The target was a DUF1842 domain-containing protein from Pseudomonadota. Its binding site was a face of beta strands bordered by loops, with a hydrophobic patch flanked by polar and charged side chains.

Target sequence: MSDHPIGYYIVKLRGTFGTVMPGAPTLELSLGVNVANGAVTGTAEISQAIAPPNGNLHFPVHGHLFNPSIAHGLKLLVLEGQYVVSFPPPAIGSYLAHFNGAFILDDHWAGEGSYSYGNHRVGPVHVTRLAD

Starting minibinder, 64 residues: DKDEEEIRRFIRYLIKAIKQEIKMQKKNGSNEESRRYLRFLIRLMKRLAKKFNVKEIEEFLKEQ

Backbone model:
């Protein structure tokens, strides 16, 4: 729903890839949205229950929600973030990996999109809104 | 106008992501995951171009 006047709200989303397959990543987002300017901040969690070198990733994200009025019922969401990756033993040190996501959603925050994290690329992603 | 500006900003974000992925494919080679991701981004962009008649998309598609 489009909101005027000014407000702030939280939405939780889940993004799944493909059918229900073991090892497929699941994205969960907890996002705060500033209605006045469309600014988005929040957290992302990416889980892969079977992938050995990657456990669950948790990191902050930020981005923007575009709600063009000429496209009633359309939410265009872009997100980005960073997370630290430690080199596998015996190496020492770490580097920053990047997360980017883009999603096309309806009035119920459902739809599709894609995201990337590190050297992984995920798309198409089916997005649904999570209950509180 | 504001609505058109919002659509253009999102499209520019998609174009940047597509260009970045093409650059990474040229530098590092491609795999099925990267190709599937890129095809999907292009499909999203084409859907928006059809719905909103945005010239920036037409020019970008000619470059691919």
């Amino acid at each position: 729903m489009s909101d005027h006047p000014i407000g702030y709200y939280i939405v939780k989303l889940r993004g799944t890839f493909g059918t229900v397959m073991p090892g497929a990543p699941t994205l969960e987002l907890s996002l705060g949205v500033n209605v006045a300017n469309g600014a988005v901040t929040g957290t992302a969690e990416i889980s892969q229950a079977i992938a050995p070198p990657n456990g669950n990733l948790h990191f902050p994200v930020h981005g923007h929600l575009f709600n063009p009025s000429i496209a009633h019922g359309l939410k265009l969401l872009v997100l980005e973030g960073q997370y630290v990756v430690s080199f596998p033993p015996p190496a020492i040190g770490s580097y920053l990996a990047h997360f980017n996501g883009a999603f096309i959603l309806d009035d119920h925050w459902a739809g599709e999109g894609s995201y990337s994290y590190g050297n992984h690329r995920v798309g198409p992603v089916h997005v649904t809104r999570l209950a509180d | 106008d504001k609505d058109e500006e919002e659509i253009r900003r999102f499209i520019r974000y998609l174009i940047k992501a597509i260009k970045q992925e093409i650059k990474m494919q040229k530098k590092n080679g491609s795999n099925e995951e990267s190709r599937r991701y890129l095809r999907f981004l292009i499909r999203l962009m084409k859907r928006l171009a059809k719905k909103f008649n945005v010239k920036e998309i037409e020019e970008f598609l000619k470059e691919q």

The binder's first helix lay along target residues Phe66 to Ile70 and set Phe10 against the target's Phe66, Leu76, Val78, Ala102 and Ile104. Its second helix crossed target Glu112, Ser114 and Arg121. All structures and changes in binding described here were computed predictions, not laboratory measurements. Each trial mutated the best binder so far, termed the parent.

## Trial 1

With glutamate in place of Arg9, glutamine in place of Glu33 and tyrosine in place of Arg36, the design ranked far lower. In the parent, Arg9 had rested on target Phe66, while Glu33 and Arg36 had hydrogen-bonded to the target backbone at Arg121 and Gly123, respectively. The mutant could not be placed reliably, so its contacts were unknown and no single mutation could be blamed.

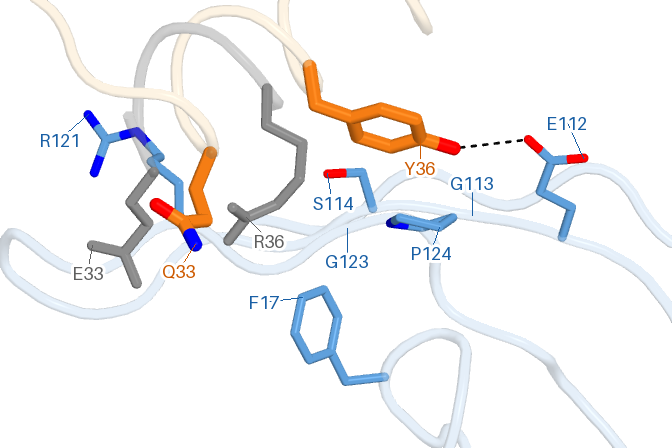
Tyrosine in place of Arg36 and glutamine in place of Glu33 (old side chains gray, new orange), near target Phe17, Arg121 and Gly123 (blue). Here and below, any dashes link polar atoms that lie close in one sampled model; the text counts only contacts that most of the models share.

## Trial 2

Glutamine in place of Phe52 was predicted to be harmful. The ring, on the second helix, had nestled against target Ile70, Ala71 and Leu74, whereas glutamine found no lasting partner. This nonpolar loop surface probably needed a hydrophobic side chain to cover it.

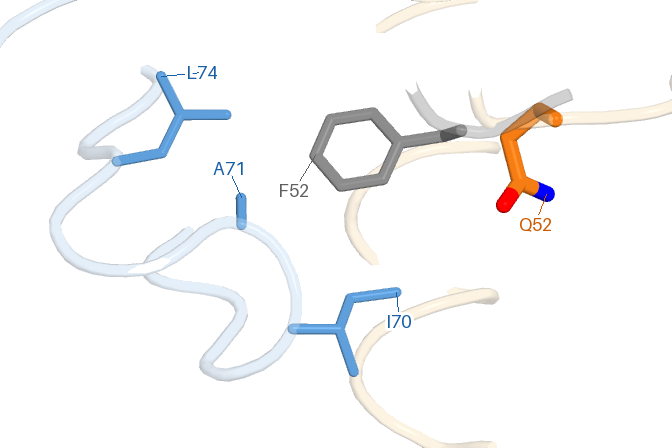
Glutamine in place of Phe52, with target Ile70, Ala71 and Leu74.

## Trial 3

Methionine in place of Asp3, phenylalanine in place of Tyr13 and tyrosine in place of Phe52 gave a poorer predicted binder. Met3 lacked aspartate's hydrogen bonds to target Ser69 and Ile70, and Tyr52 retained only target Leu74. Phe13 broadened its contacts from target Val78 to include Glu80, Gly101 and Ala102. Losses along the loop may have outweighed that gain.

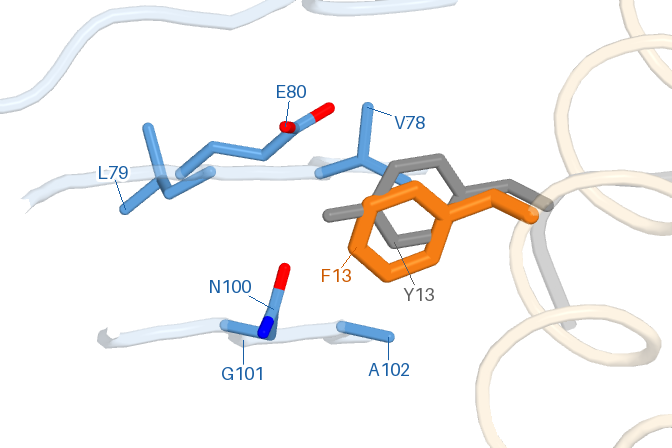
Phenylalanine in place of Tyr13, with target Val78, Glu80, Gly101 and Ala102.

## Trial 4

Tyrosine in place of Glu33, with isoleucine in place of Leu44, ranked lower than the parent. Tyr33 left target His120 and Arg121 for target Phe17 and Met21, giving up a backbone hydrogen bond. Ile44 kept target Ile104 but not Glu112. Binder Arg36 also lost its bond to target Gly123, suggesting a less securely anchored second helix.

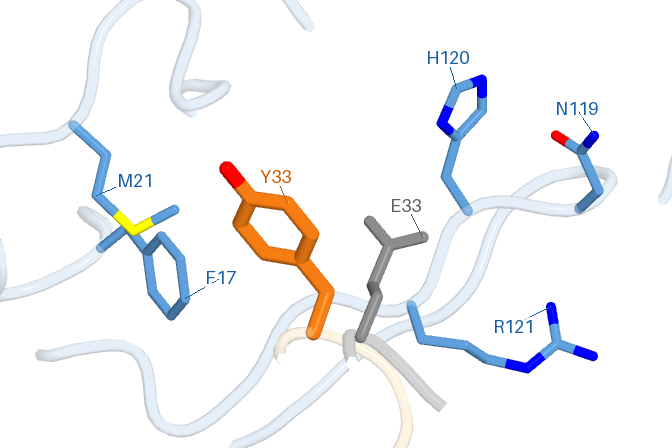
Tyrosine in place of Glu33, with target Phe17, Met21, His120 and Arg121.

## Trial 5

Leucine in place of Ala17 produced a far better predicted binder, which became the parent. Alanine, on the first helix, had made no consistent contact, but leucine reached target Asn100. Binder Lys16 also gained a salt bridge to target Glu80. The larger aliphatic side chain probably filled a gap at the interface, since even a polar residue such as asparagine offers a surface for packing.

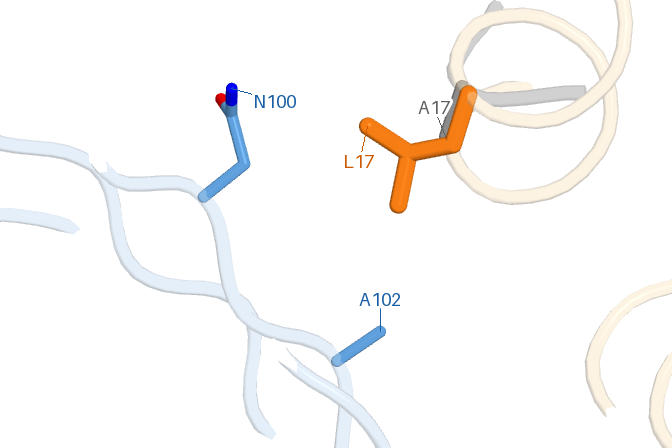
Leucine in place of Ala17, with target Asn100 and Ala102.

## Trial 6

Valine in place of Ile7, threonine in place of Leu17 and alanine in place of Leu41 were together predicted to be deleterious. Val7 still met target Pro68, while Ala41 lost a marginal contact with target Ser114. Thr17 fell short of target Asn100, and binder Lys16 lost its salt bridge. Reversal of the preceding gain was a plausible cause, although it was not isolated.

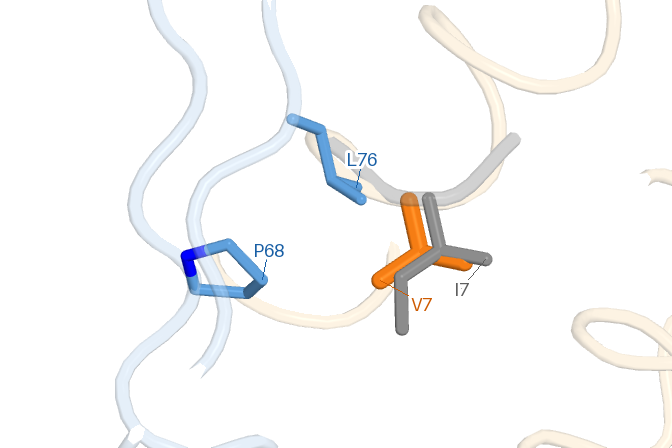
Valine in place of Ile7, with target Pro68 and Leu76.

## Trial 7

A design with glutamate in place of Asp3, tryptophan in place of Arg36 and asparagine in place of Arg47 ranked far lower. Glu3 kept a hydrogen bond to target Ser69 but lost those to the loop backbone. Trp36 moved from target Phe17 to Gly123 and Pro124. The short, uncharged Asn47 could not maintain the salt bridge to target Glu112, and binder Phe40 lost some packing. Any of these changes could have contributed.

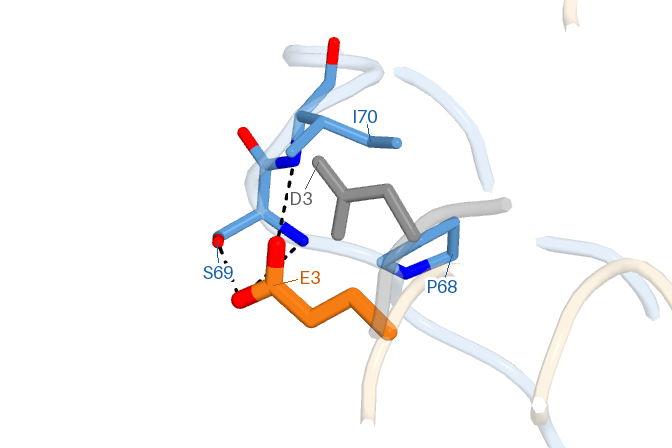
Glutamate in place of Asp3, with target Pro68, Ser69 and Ile70.

## Trial 8

Glutamine in place of Arg9 and arginine in place of Met24 were jointly predicted to be beneficial, and both were carried forward. Gln9 stayed on target Phe66. Whereas methionine had only grazed target Arg121, Arg24 lay against it and hydrogen-bonded to the backbone of target Asn119. These contacts may have offset repulsion between the two arginines, but the contributions of the mutations could not be separated.

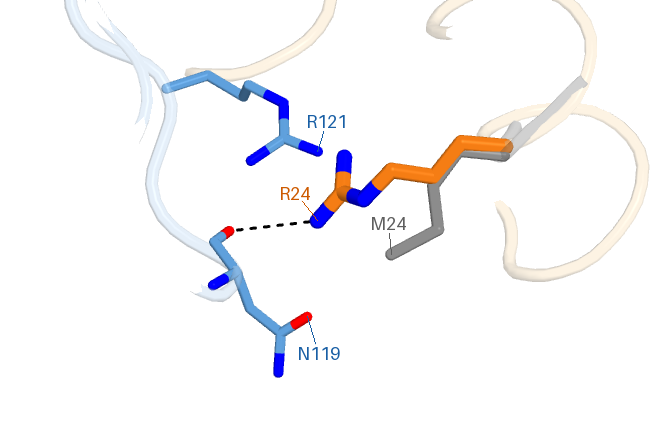
Arginine in place of Met24, with target Asn119 and Arg121.

## Trial 9

Lysine in place of both Glu4 and Arg47 was predicted to be neutral, and the parent was retained. Position 4 only brushed target Ile70 with either charge. Lys47 preserved the salt bridge to target Glu112, suggesting that either long, positive side chain could serve there.

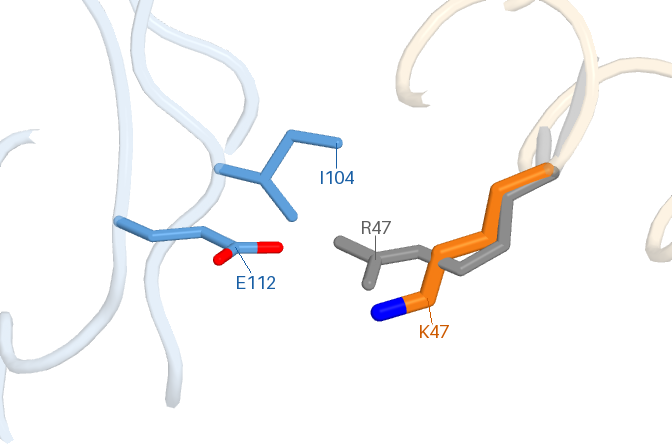
Lysine in place of Arg47, with target Ile104 and Glu112.

## Trial 10

Methionine in place of Asp3, phenylalanine in place of Tyr13 and arginine in place of Lys16 left the ranking about the same and were not kept. Met3 again forfeited the loop hydrogen bonds. Phe13 traded a hydrogen bond to target Asn100 for packing against target Glu80, with which Arg16 formed a salt bridge absent from this parent. Gains and losses may have balanced.

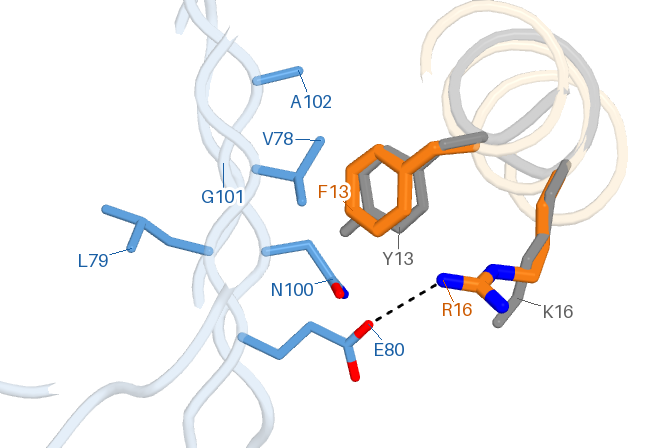
Phenylalanine in place of Tyr13 and arginine in place of Lys16, with target Val78, Glu80 and Asn100.

## Trial 11

Methionine in place of Glu6 was predicted to be harmless, but was not adopted. Glutamate had lain against target Phe66, and methionine extended this contact to target Asn67 and Pro68. Binder Ile7 and Glu33 meanwhile lost contact with target Ile70 and His120, respectively. Wider coverage by this first-helix position thus brought no net predicted benefit.

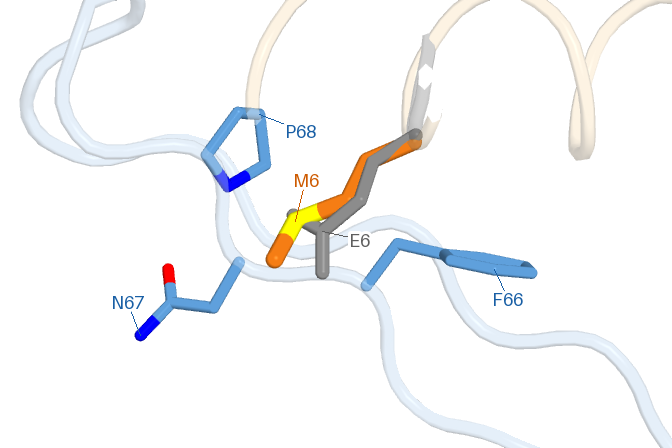
Methionine in place of Glu6, with target Phe66, Asn67 and Pro68.

## Trial 12

With methionine in place of Asp3 and phenylalanine in place of Tyr13, the design ranked roughly level with the parent, which was kept. Met3 touched target Pro68 and Ser69 without aspartate's hydrogen bonds, while binder Phe13 and Lys16 both engaged target Glu80. This result pointed to Tyr52 as the liability in trial 3, although the parent had since changed.

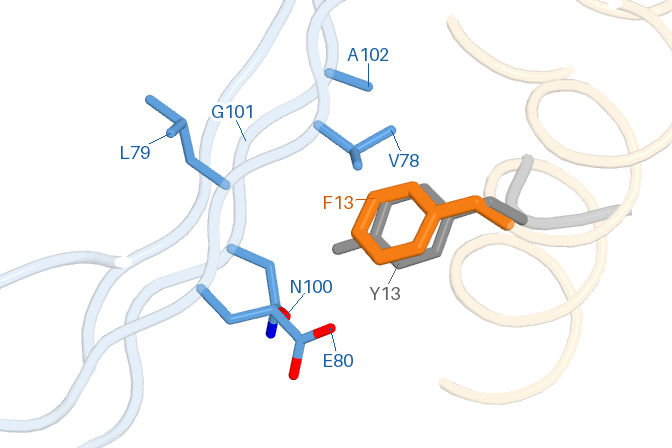
Phenylalanine in place of Tyr13, with target Val78, Glu80 and Ala102.

## Trial 13

Phenylalanine in place of Tyr13, asparagine in place of Leu41 and valine in place of Leu44 ranked higher, and all three entered the parent. Leu41 had scarcely reached target Ser114, but Asn41 hydrogen-bonded to it. Val44 remained on target Ile104. Phe13 again exchanged target Asn100 for Glu80, and binder Lys16 regained its salt bridge. A polar partner plausibly suited the serine hydroxyl, though none of these mutations was tested alone.

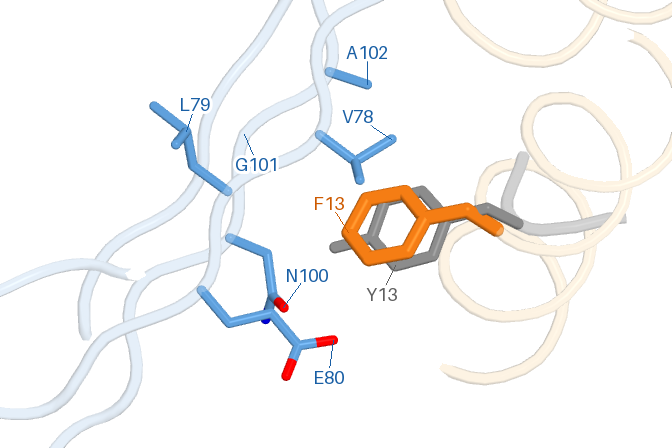
Phenylalanine in place of Tyr13, with target Val78, Glu80, Asn100 and Ala102.

## Trial 14

Lysine in place of Arg24 was predicted to be neutral and was not retained. Lys24 hydrogen-bonded to target Asn119 and gave up arginine's packing against target Arg121, while remaining near its positive charge. One interaction may have compensated for the other.

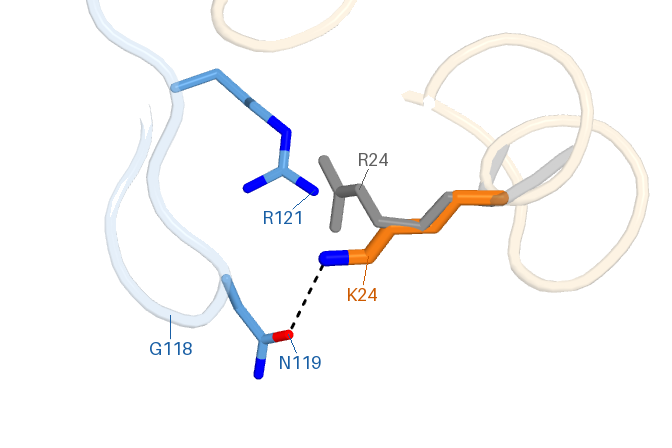
Lysine in place of Arg24, with target Asn119 and Arg121.

## Trial 15

Valine in place of Ile7 and lysine in place of Glu63 gave a comparable predicted binder, leaving the parent unchanged. The smaller Val7 held target Pro68 but lost Ile70. Position 63, on the third helix, had no stable target contact before or after. Tolerance of valine here suggested that the decline in trial 6 arose at position 17 or 41.

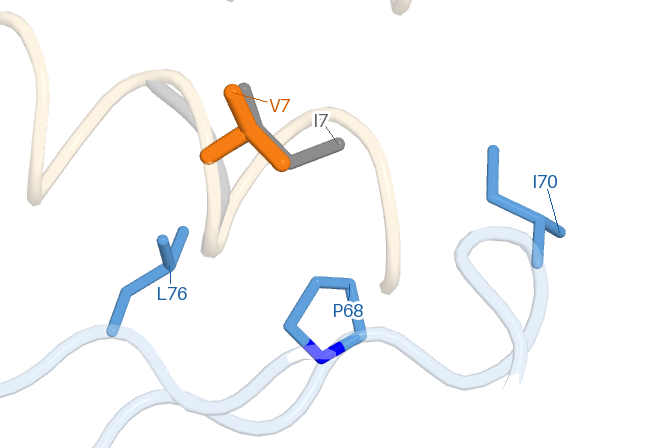
Valine in place of Ile7, with target Pro68, Ile70 and Leu76.

## Trial 16

Glutamine in place of Glu6, with asparagine in place of Glu33, was predicted to be harmless but did not displace the parent. Gln6 kept target Phe66, adding contact with Pro68 and a hydrogen bond to the Asn67 backbone. The shorter Asn33 largely withdrew from target Arg121, which binder Ser34 now met, perhaps making up the difference.

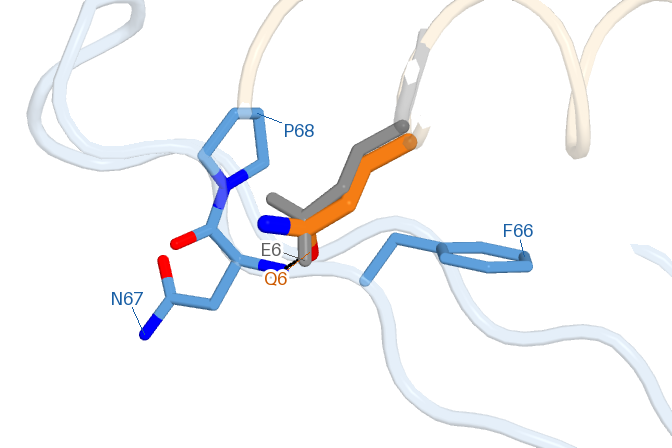
Glutamine in place of Glu6, with target Phe66, Asn67 and Pro68.

## Trial 17

Methionine in place of Glu6, glutamate in place of Gln20 and aspartate in place of Glu33 ranked about the same as the parent and were not kept. Met6 again spread from target Phe66 to Asn67 and Pro68, and position 20 still had no regular target partner. Asp33 only skimmed target Arg121, further suggesting that close packing from this position was dispensable.

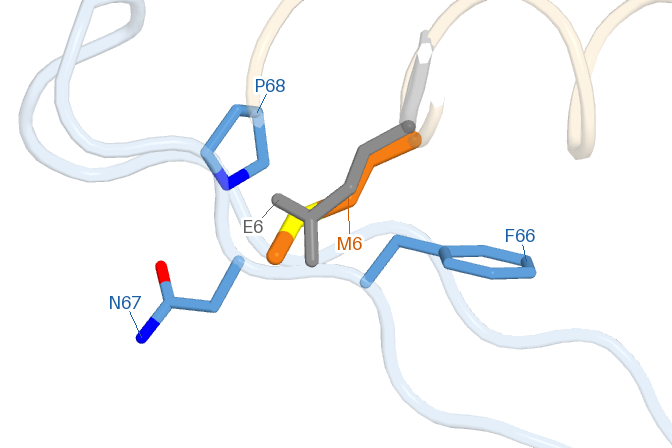
Methionine in place of Glu6, beside target Phe66, Asn67 and Pro68.

## Final design and target preferences

The best design came from trial 13 and ranked far higher than the start, with a confidently predicted interface. It carried the new residues Gln9, Phe13, Leu17, Arg24, Asn41 and Val44.

Final sequence: DKDEEEIRQFIRFLIKLIKQEIKRQKKNGSNEESRRYLRFNIRVMKRLAKKFNVKEIEEFLKEQ

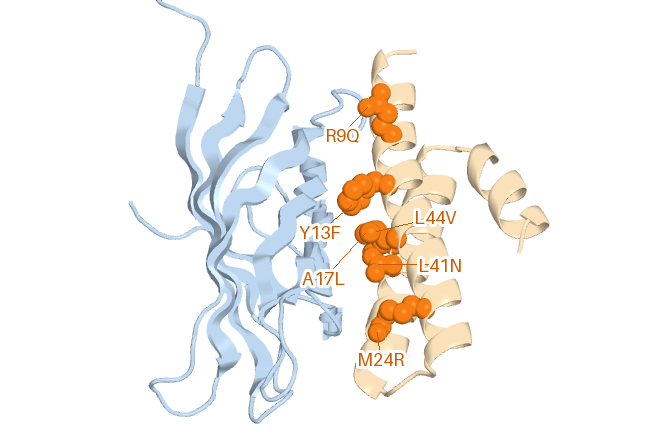
The final complex, with the target pale blue, the binder pale orange and side chains that differ from the start as orange spheres.

The predictions favored a hydrophobic binder face over the target's strands, formed by Phe10, Phe13, Leu17, Tyr37, Phe40 and Val44. Leucine at position 17, reaching target Asn100, was the only individually established gain, whereas Phe10, Tyr37 and Phe40 were supported by their contacts alone. At the nonpolar loop around target Ile70, phenylalanine was preferred at binder position 52.

Around this core, the favored design matched charges, pairing binder Lys16 with target Glu80, binder Glu21 with target Arg121, and binder Arg47 with target Glu112, where lysine also served. Hydrogen-bonding Asn41 and the pair of Gln9 and Arg24 belonged to combinations predicted to be helpful. Binder positions 4, 6, 7, 20 and 63 tolerated change, and position 33 accepted short polar residues.

The predictions argued against a small side chain at binder position 17 and added polarity at 52. Less certainly, because the mutations came in groups, they disfavored aromatic residues at 33 or 36 and loss of the positive charge at 47.